An antibody Fv against Sedimenticola glutaredoxin

The binder covered a helical face of Sedimenticola glutaredoxin and the edge of the neighbouring sheet. Small residues lined one end of this surface, acidic side chains and a leucine the other, and a strand bearing a tryptophan ran alongside.

Target sequence: MQIELFSSPGCGRCGETAALLEELVLDLDRADIHWRLVDVIEELDYAVALGVLATPAIAIGGRLVHTGAPGRRRLRELIEEAGDG

Starting Fv: VH: QVQLKESGPGLVAPSQSLSITCTVSGFSLTSYEVHWVRQPPGKGLEWLGVILRVGWPLYNSALMSRLSINRDNSKSQVFLKLNSLQTDDTAIYYCARTGDENRRYIKYWGQGTLVTVSA VL: DIQMTQSPASLSASVGETVTITCRASENIGDSLAWYQHKQGKSPQLLVYNADDLAEGVPSRFSGSGSGTQFSLKINSLQPEDFGSYYCQHASPTSYTFGGGTKLEIK

Here is the predicted structure of the unmutated complex.
């Protein structure tokens, strides 16, 4: 499972979201869960293809699942739902 | 063998900027996060920040307006920069990496470098 | 931010004694707590992680306990090499915080 956090320069809530995502990935402790940071400026075509309209945004398995900064419960649900699929 | 080594300026004047380089070996910066910790003389340990495996820095909220952490993965180097130095920024500065079986907790430390902020 | 209140700030003890150092978190942190030993002129050393798991190579006379907001480090049968400073730390990407430290001195 690949999780992607979309960020941009001046993203006010990207740090908060990055910290929460890293915490949850550490808590889950699954070798098959990875995440990467996506700079929307450097990967603009990819971000547009997924429909990323604002940062932060989260994609799982190459599909946009959330726009904005999710709370801990919501982010955990998104990760768990993707694992069920 | 995991190793970290800090290289700093030794003596810096107030109001200037501090730059410290952490050179690592035995691991990739894309596989492990690197923390920065300092200890002022006669005081306790203070966490400064971390650069995550993904390259995003997180900072101690008390210092974040003056602090930046960057890296060069190809050179195996992590950089600490602290702006607007005051004399109470005098400390031994450490870089450190988390463990292998438990990646949450700092385990491997550099030997530290003393930075003195004095007129 | 989560605050870590460590006590006592200093402690005198003799070789062979048993001592306990405590750490209180301002909020429930589960078991996300580590203990470090720091001797003058040396780098810090991880002793305990996850509140009660002993780090590799640490003598079994060290033990950690607690969860939530109350944590302890116990050192049985103190050895000369155990004198130095001890720190607890909450270890989370959302909050990293060291306790104020405990200086353990030979009586």
């Amino acid at each position: 499972m690949q999780i992607e956090l979309f960020s941009s320069p001046g993203c006010g809530r990207c740090g908060e979201t990055a910290a929460l995502l890293e915490e949850l990935v550490l808590d889950l402790d699954r070798a098959d869960i990875h995440w990467r940071l996506v700079d929307v400026i450097e990967e603009l075509d990819y971000a547009v293809a997924l429909g990323v309209l604002a940062t932060p945004a989260i994609a799982i398995g190459g599909r946009l699942v959330h726009t904005g900064a999710p709370g801990r419960r919501r982010l955990r649900e998104l990760i768990e739902e993707a694992g069920d699929g | 063998q995991v190793q970290l080594k800090e290289s700093g300026p030794g003596l810096v004047a107030p109001s200037q900027s501090l730059s410290i380089t952490c050179t690592v070996s035995g691991f990739s910066l894309t596989s492990y996060e690197v923390h920065w910790v300092r200890q002022p003389p006669g005081k306790g340990l203070e966490w400064l920040g971390v650069i995550l495996r993904v390259g995003w820095p997180l900072y101690n909220s008390a210092l974040m307006s003056r602090l930046s952490i960057n890296r060069d993965n190809s050179k195996s180097q992590v950089f600490l920069k602290l702006n607007s130095l005051q004399t109470d920024d005098t400390a031994i500065y450490y870089c450190a990496r988390t463990g292998d079986e438990n990646r949450r907790y700092i385990k491997y430390w550099g030997q530290g470098t003393l930075v003195t902020v004095s007129a | 931010d989560i605050q870590m209140t460590q006590s006592p700030a200093s402690l005198s003890a003799s070789v062979g004694e048993t001592v306990t150092i405590t750490c209180r978190a301002s909020e429930n942190i589960g078991d996300s707590l580590a203990w470090y030993q720091h001797k003058q002129g040396k780098s810090p050393q991880l002793l305990v992680y996850n509140a009660d798991d002993l780090a590799e190579g640490v003598p079994s006379r060290f033990s950690g306990s607690g969860s939530g907001t109350q944590f302890s480090l116990k050192i049985n049968s103190l050895q000369p090499e155990d004198f130095g400073s001890y720190y607890c730390q909450h270890a989370s990407p959302t909050s990293y915080t060291f306790g104020g430290g405990t200086k353990l001195e030979i009586k």

All structures and changes in binding described here were computed, and none was measured at the bench. Numbering is sequential along each chain, with H: marking the heavy chain, L: the light chain, and no prefix the target. Each mutant was built on, and compared with, the best design up to that point, called the working design.

1. With H:L52Y, the binder was predicted to hold the target far less avidly. The leucine, in CDR-H2, had rested against E22 and W35. The mutant could not be placed reliably, so its contacts were unknown, but an aromatic ring may have been too bulky there.

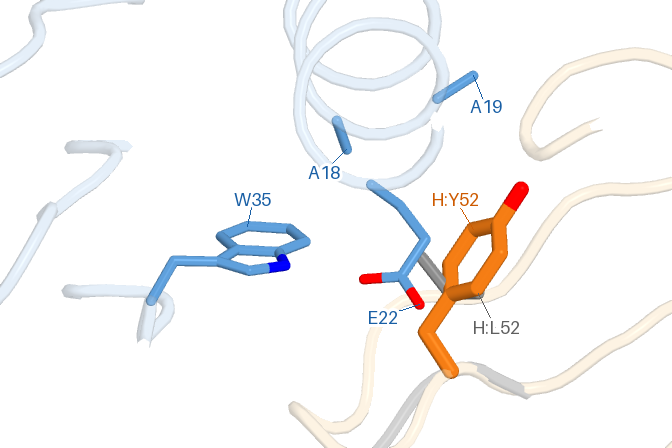
H:L52Y laid onto the earlier pose near A18, A19, E22 and W35, with the old side chain gray, the new one orange and target residues blue. Only one of the repeated predictions is pictured each time, with dashes for its possible hydrogen bonds; the discussion ignores those that don't recur across predictions.

2. The binder was altered by L:T94R, and its modelled grip loosened. This CDR-L3 threonine had touched A19. The arginine instead formed a salt bridge with E23, while H:R104 lost its own, suggesting that the new charge had merely displaced an existing partner.

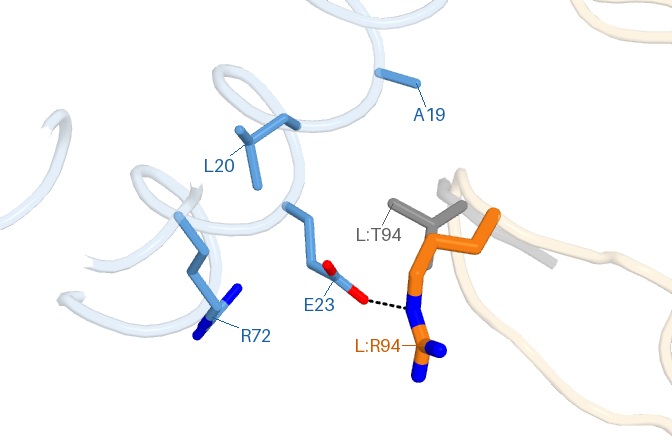
L:T94R with A19, L20, E23 and R72.

3. The computed call for H:L52E was a large loss. No trustworthy pose emerged. A carboxylate in the leucine's place would have lain beside E22, probably adding repulsion while giving up a nonpolar contact with W35.

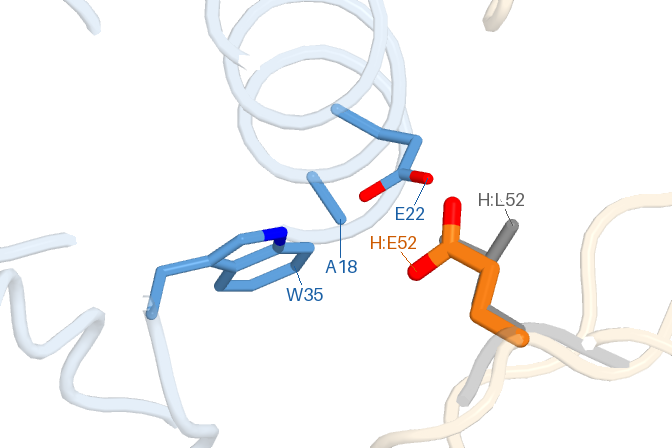
H:L52E laid onto the earlier pose, with A18, E22 and W35.

4. The mutant combining H:E33R, H:L52I and H:V54W was predicted to bind far worse. H:R33 replaced a like-charge encounter with E22 by a salt bridge, but the whole pose shifted. H:I52 moved from E22 and W35 to G15 and A19, and H:W54 lost the valine's contact with R36 while reaching A18 and E22. No single mutation could be blamed.

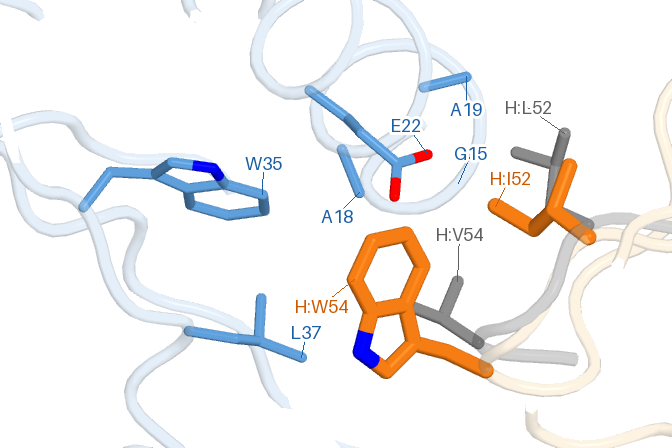
H:V54W and H:L52I, with the old binder laid onto the new pose, near G15, A18, A19, E22, W35 and L37.

5. After H:R104Y, binding was expected to be much looser. The CDR-H3 arginine had formed salt bridges with both E23 and D27, which a neutral tyrosine could not reproduce. That was a plausible cause, although the mutant's pose was too uncertain to inspect.

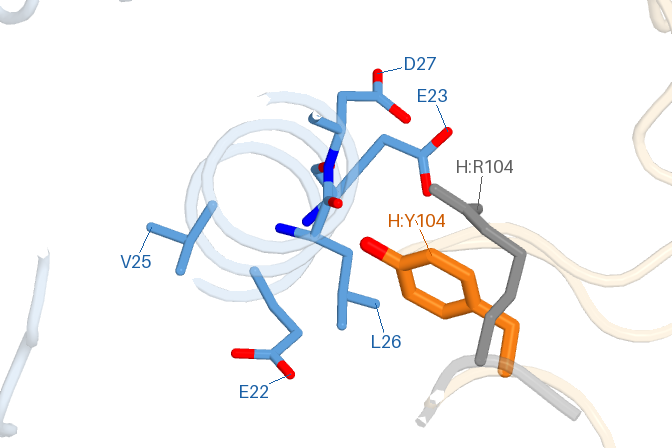
H:R104Y laid onto the earlier pose, with E22, E23, V25, L26 and D27.

6. The verdict on H:E33N was stabilizing for predicted binding. The CDR-H1 glutamate had sat close to E22, one negative charge facing another. Asparagine offered a hydrogen bond instead, and H:R104 also settled against L26. Relief of the repulsion probably helped, and this mutant became the working design.

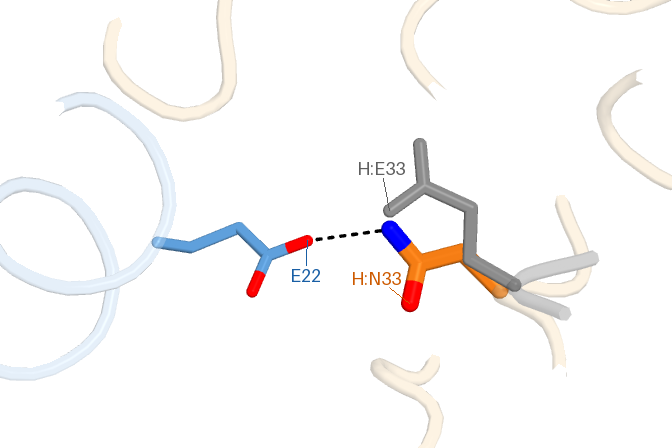
H:E33N with E22.

7. With H:R104S, the model had the binder holding on less avidly. Serine only grazed L26 and made neither salt bridge, and L:P93 also lost L26. A new hydrogen bond from L:T94 to E23 apparently could not make up for the long, charged side chain.

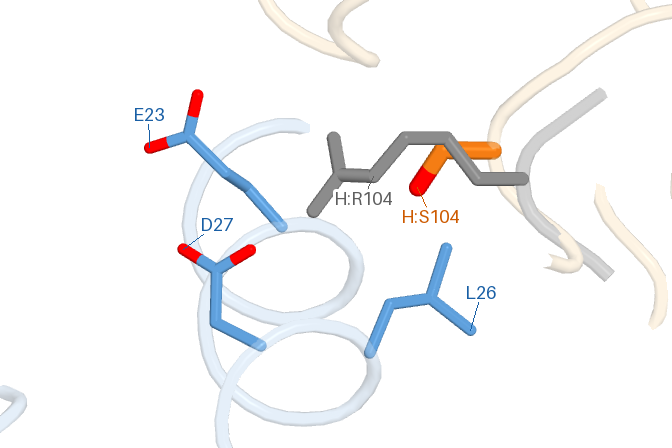
H:R104S with E23, L26 and D27.

8. Introducing H:L52I alone weakened the predicted grip. Isoleucine touched E22 and W35 just as leucine had, but H:R104 lost its salt bridge to E23. Branching nearer the backbone may have disturbed the fit, though the local contacts did not show how.

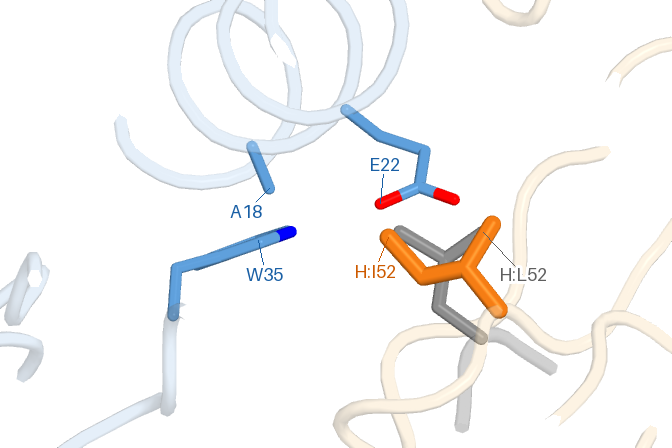
H:L52I with A18, E22 and W35.

9. For H:W56Q, H:R104Y and L:T94K together, the prediction was a large loss. Glutamine kept the tryptophan's contacts with G15 and A18 but lost C14 and L37. Tyrosine traded the arginine's salt bridges for hydrogen bonds to D27 and the E23 backbone, and lysine left A19 without finding a steady partner. The bond from H:N33 to E22 also went, so the damage could not be apportioned.

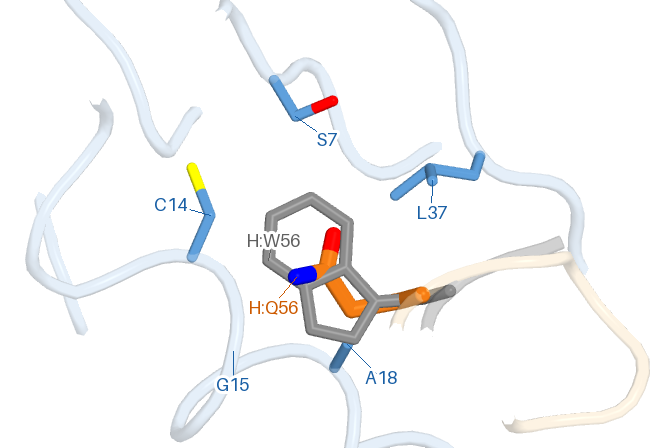
H:W56Q with S7, C14, G15, A18 and L37.

10. The H:R103Y mutant bound worse in the model. Both arginine and tyrosine merely brushed L26, but the adjacent H:R104 lost its bridge to E23, which took a hydrogen bond from L:T94. The effect may have been indirect, through loop shape or reduced positive charge.

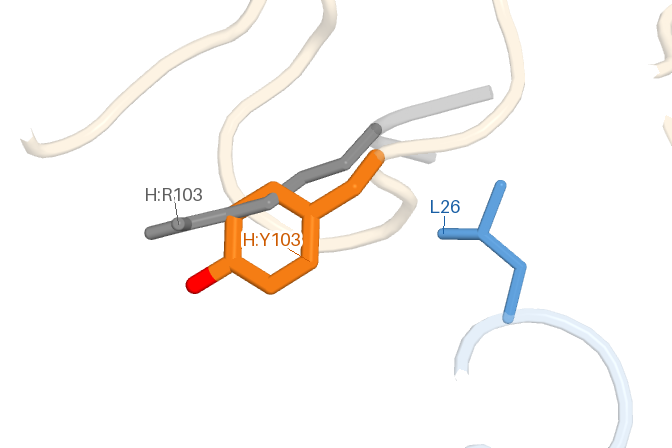
H:R103Y with L26.

11. After L:S32K, the binder was expected to bind more tightly. The CDR-L1 serine had made no lasting contact, whereas lysine reached D27 and formed a salt bridge. Unlike L:R94, it added a charge pair without costing H:R104 one, which probably explained the gain. The mutation joined H:E33N in the working design.

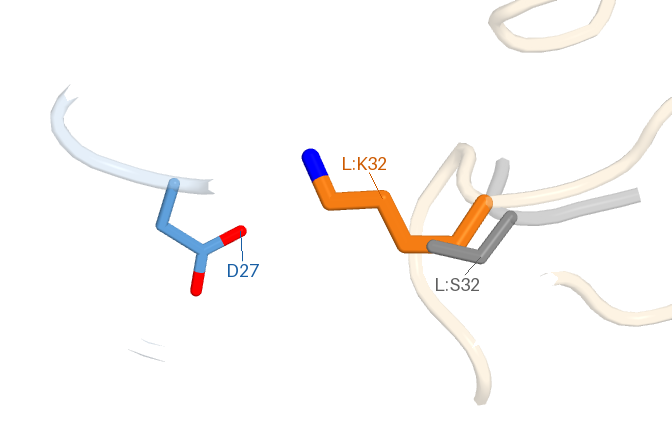
L:S32K with D27.

12. The combination of H:R53H, H:L58F and L:Y96P was computed to stabilize binding. H:R53 had by then been hydrogen-bonding to the W35 backbone, whereas histidine lay against W35 and bonded to both it and E22. Phenylalanine extended the leucine's contact with A19 across G15 and A18, where small side chains left room for a flat ring. Proline gave up the tyrosine's marginal touch on L26. A few contacts were lost, including the hydrogen bond from L:S92 to E23. All three mutations were carried forward, their individual contributions unresolved.

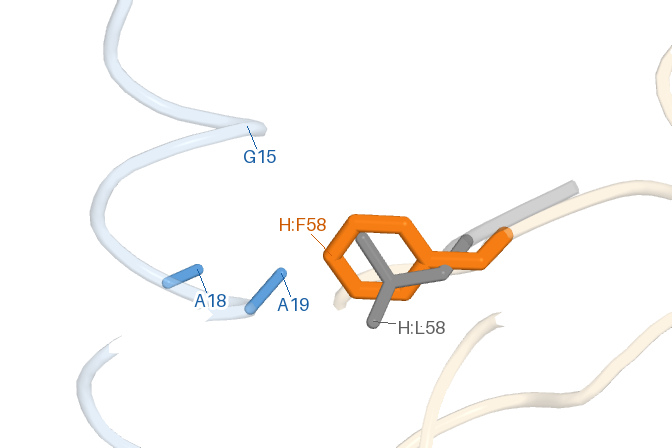
H:L58F with G15, A18 and A19.

13. With H:L52F, H:R103E and H:R104H, predicted binding was far weaker. Phenylalanine retained the E22 contact, and H:E103 only skimmed L26, as the arginine had. H:H104 kept L26 but lost both salt bridges. Stripping positive charge from a loop facing acidic residues was a likely contributor, though it was not separated from the change at H:52.

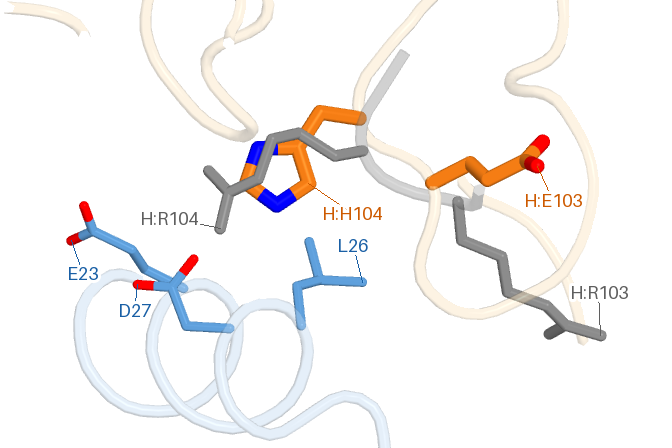
H:R104H and H:R103E with E23, L26 and D27.

14. The substitution H:V54D greatly loosened the modelled grip. Aspartate touched the same strand residues as valine, W35, R36 and L37, but formed no salt bridge with R36. The cost presumably came from pressing a charge against a largely nonpolar surface.

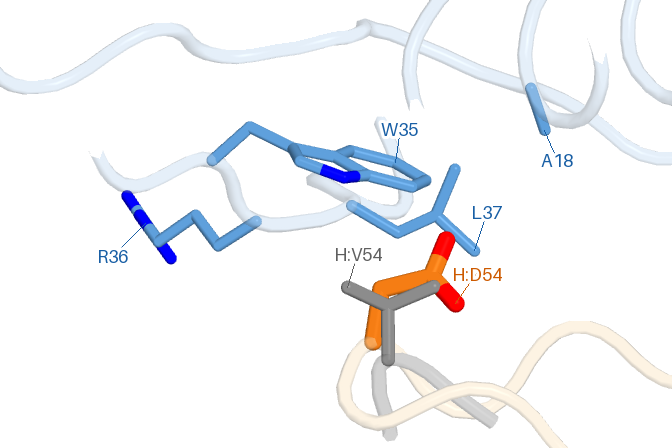
H:V54D with A18, W35, R36 and L37.

15. The computed result for H:N33Q, H:H53R and L:P96Y was a large loss. Glutamine preserved the hydrogen bond to E22, and neither residue at L:96 made a steady contact. Arginine formed a salt bridge with E22 but gave up the histidine's hold on W35, while L:P93 lost L26. Those losses may have mattered, but two reversions and a longer amide were tested together.

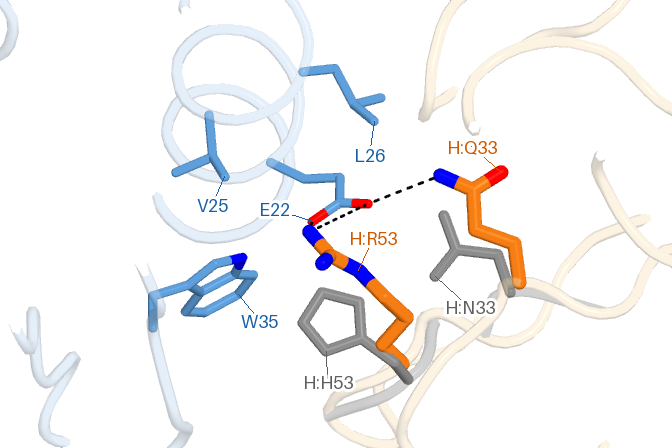
H:H53R and H:N33Q with E22, V25, L26 and W35.

16. The H:V54G mutant was predicted to bind far worse. Glycine lost R36 and scarcely reached W35 and L37, although H:W56 regained a contact with A18. Taken with the aspartate and tryptophan mutants, this suggested that the site suited a compact hydrophobic side chain.

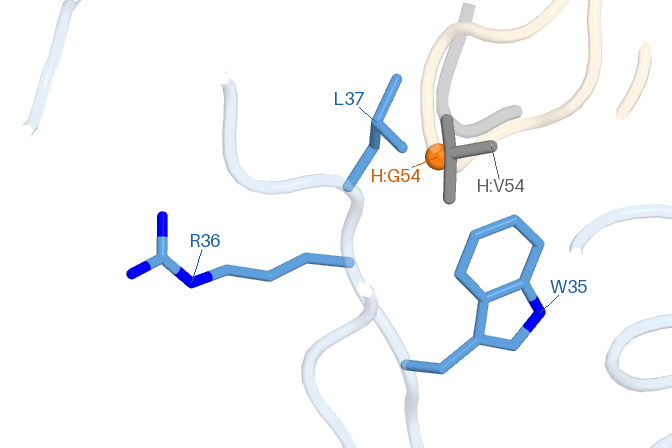
H:V54G with W35, R36 and L37.

The best design overall was mutant 12, carrying H:E33N, H:R53H, H:L58F, L:S32K and L:Y96P. It was predicted to bind far better than the starting Fv, with a confidently modelled interface.

Final Fv: VH: QVQLKESGPGLVAPSQSLSITCTVSGFSLTSYNVHWVRQPPGKGLEWLGVILHVGWPFYNSALMSRLSINRDNSKSQVFLKLNSLQTDDTAIYYCARTGDENRRYIKYWGQGTLVTVSA VL: DIQMTQSPASLSASVGETVTITCRASENIGDKLAWYQHKQGKSPQLLVYNADDLAEGVPSRFSGSGSGTQFSLKINSLQPEDFGSYYCQHASPTSPTFGGGTKLEIK

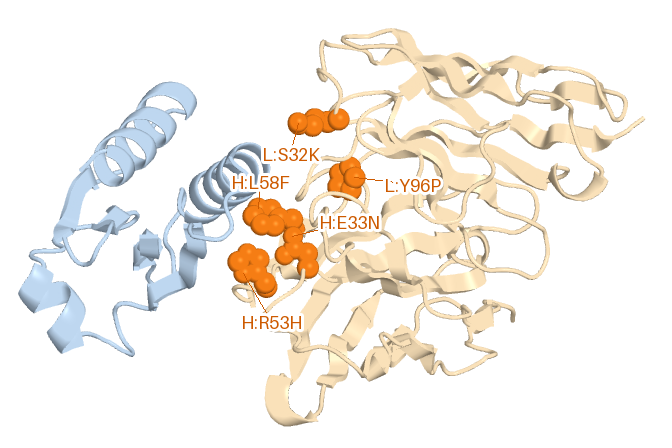
The final complex, with the target pale blue, the binder pale orange and side chains that differ from the start shown as orange spheres.

The predictions favored positive charge opposite E23 and D27, supplied by H:R104 and reinforced at D27 by L:K32. At E22 they favored a short neutral hydrogen-bond donor, H:N33, and the best design also had H:H53 linking E22 to W35. The rest of the interface was mostly nonpolar: leucine at H:52 against E22, valine at H:54 along W35 to L37, and L:P93 against E22, E23 and L26. The rings of H:W56 and H:F58 covered the stretch around C14, G15, A18 and A19, although neither was tested alone.

The predictions disfavored acidic residues next to E22 or against the strand, changes of size or shape at H:52 and H:54, replacement of either H:R103 or H:R104, and a long basic side chain at L:94. A new salt bridge was not enough by itself, and the one that accompanied a gain left the existing bridges intact.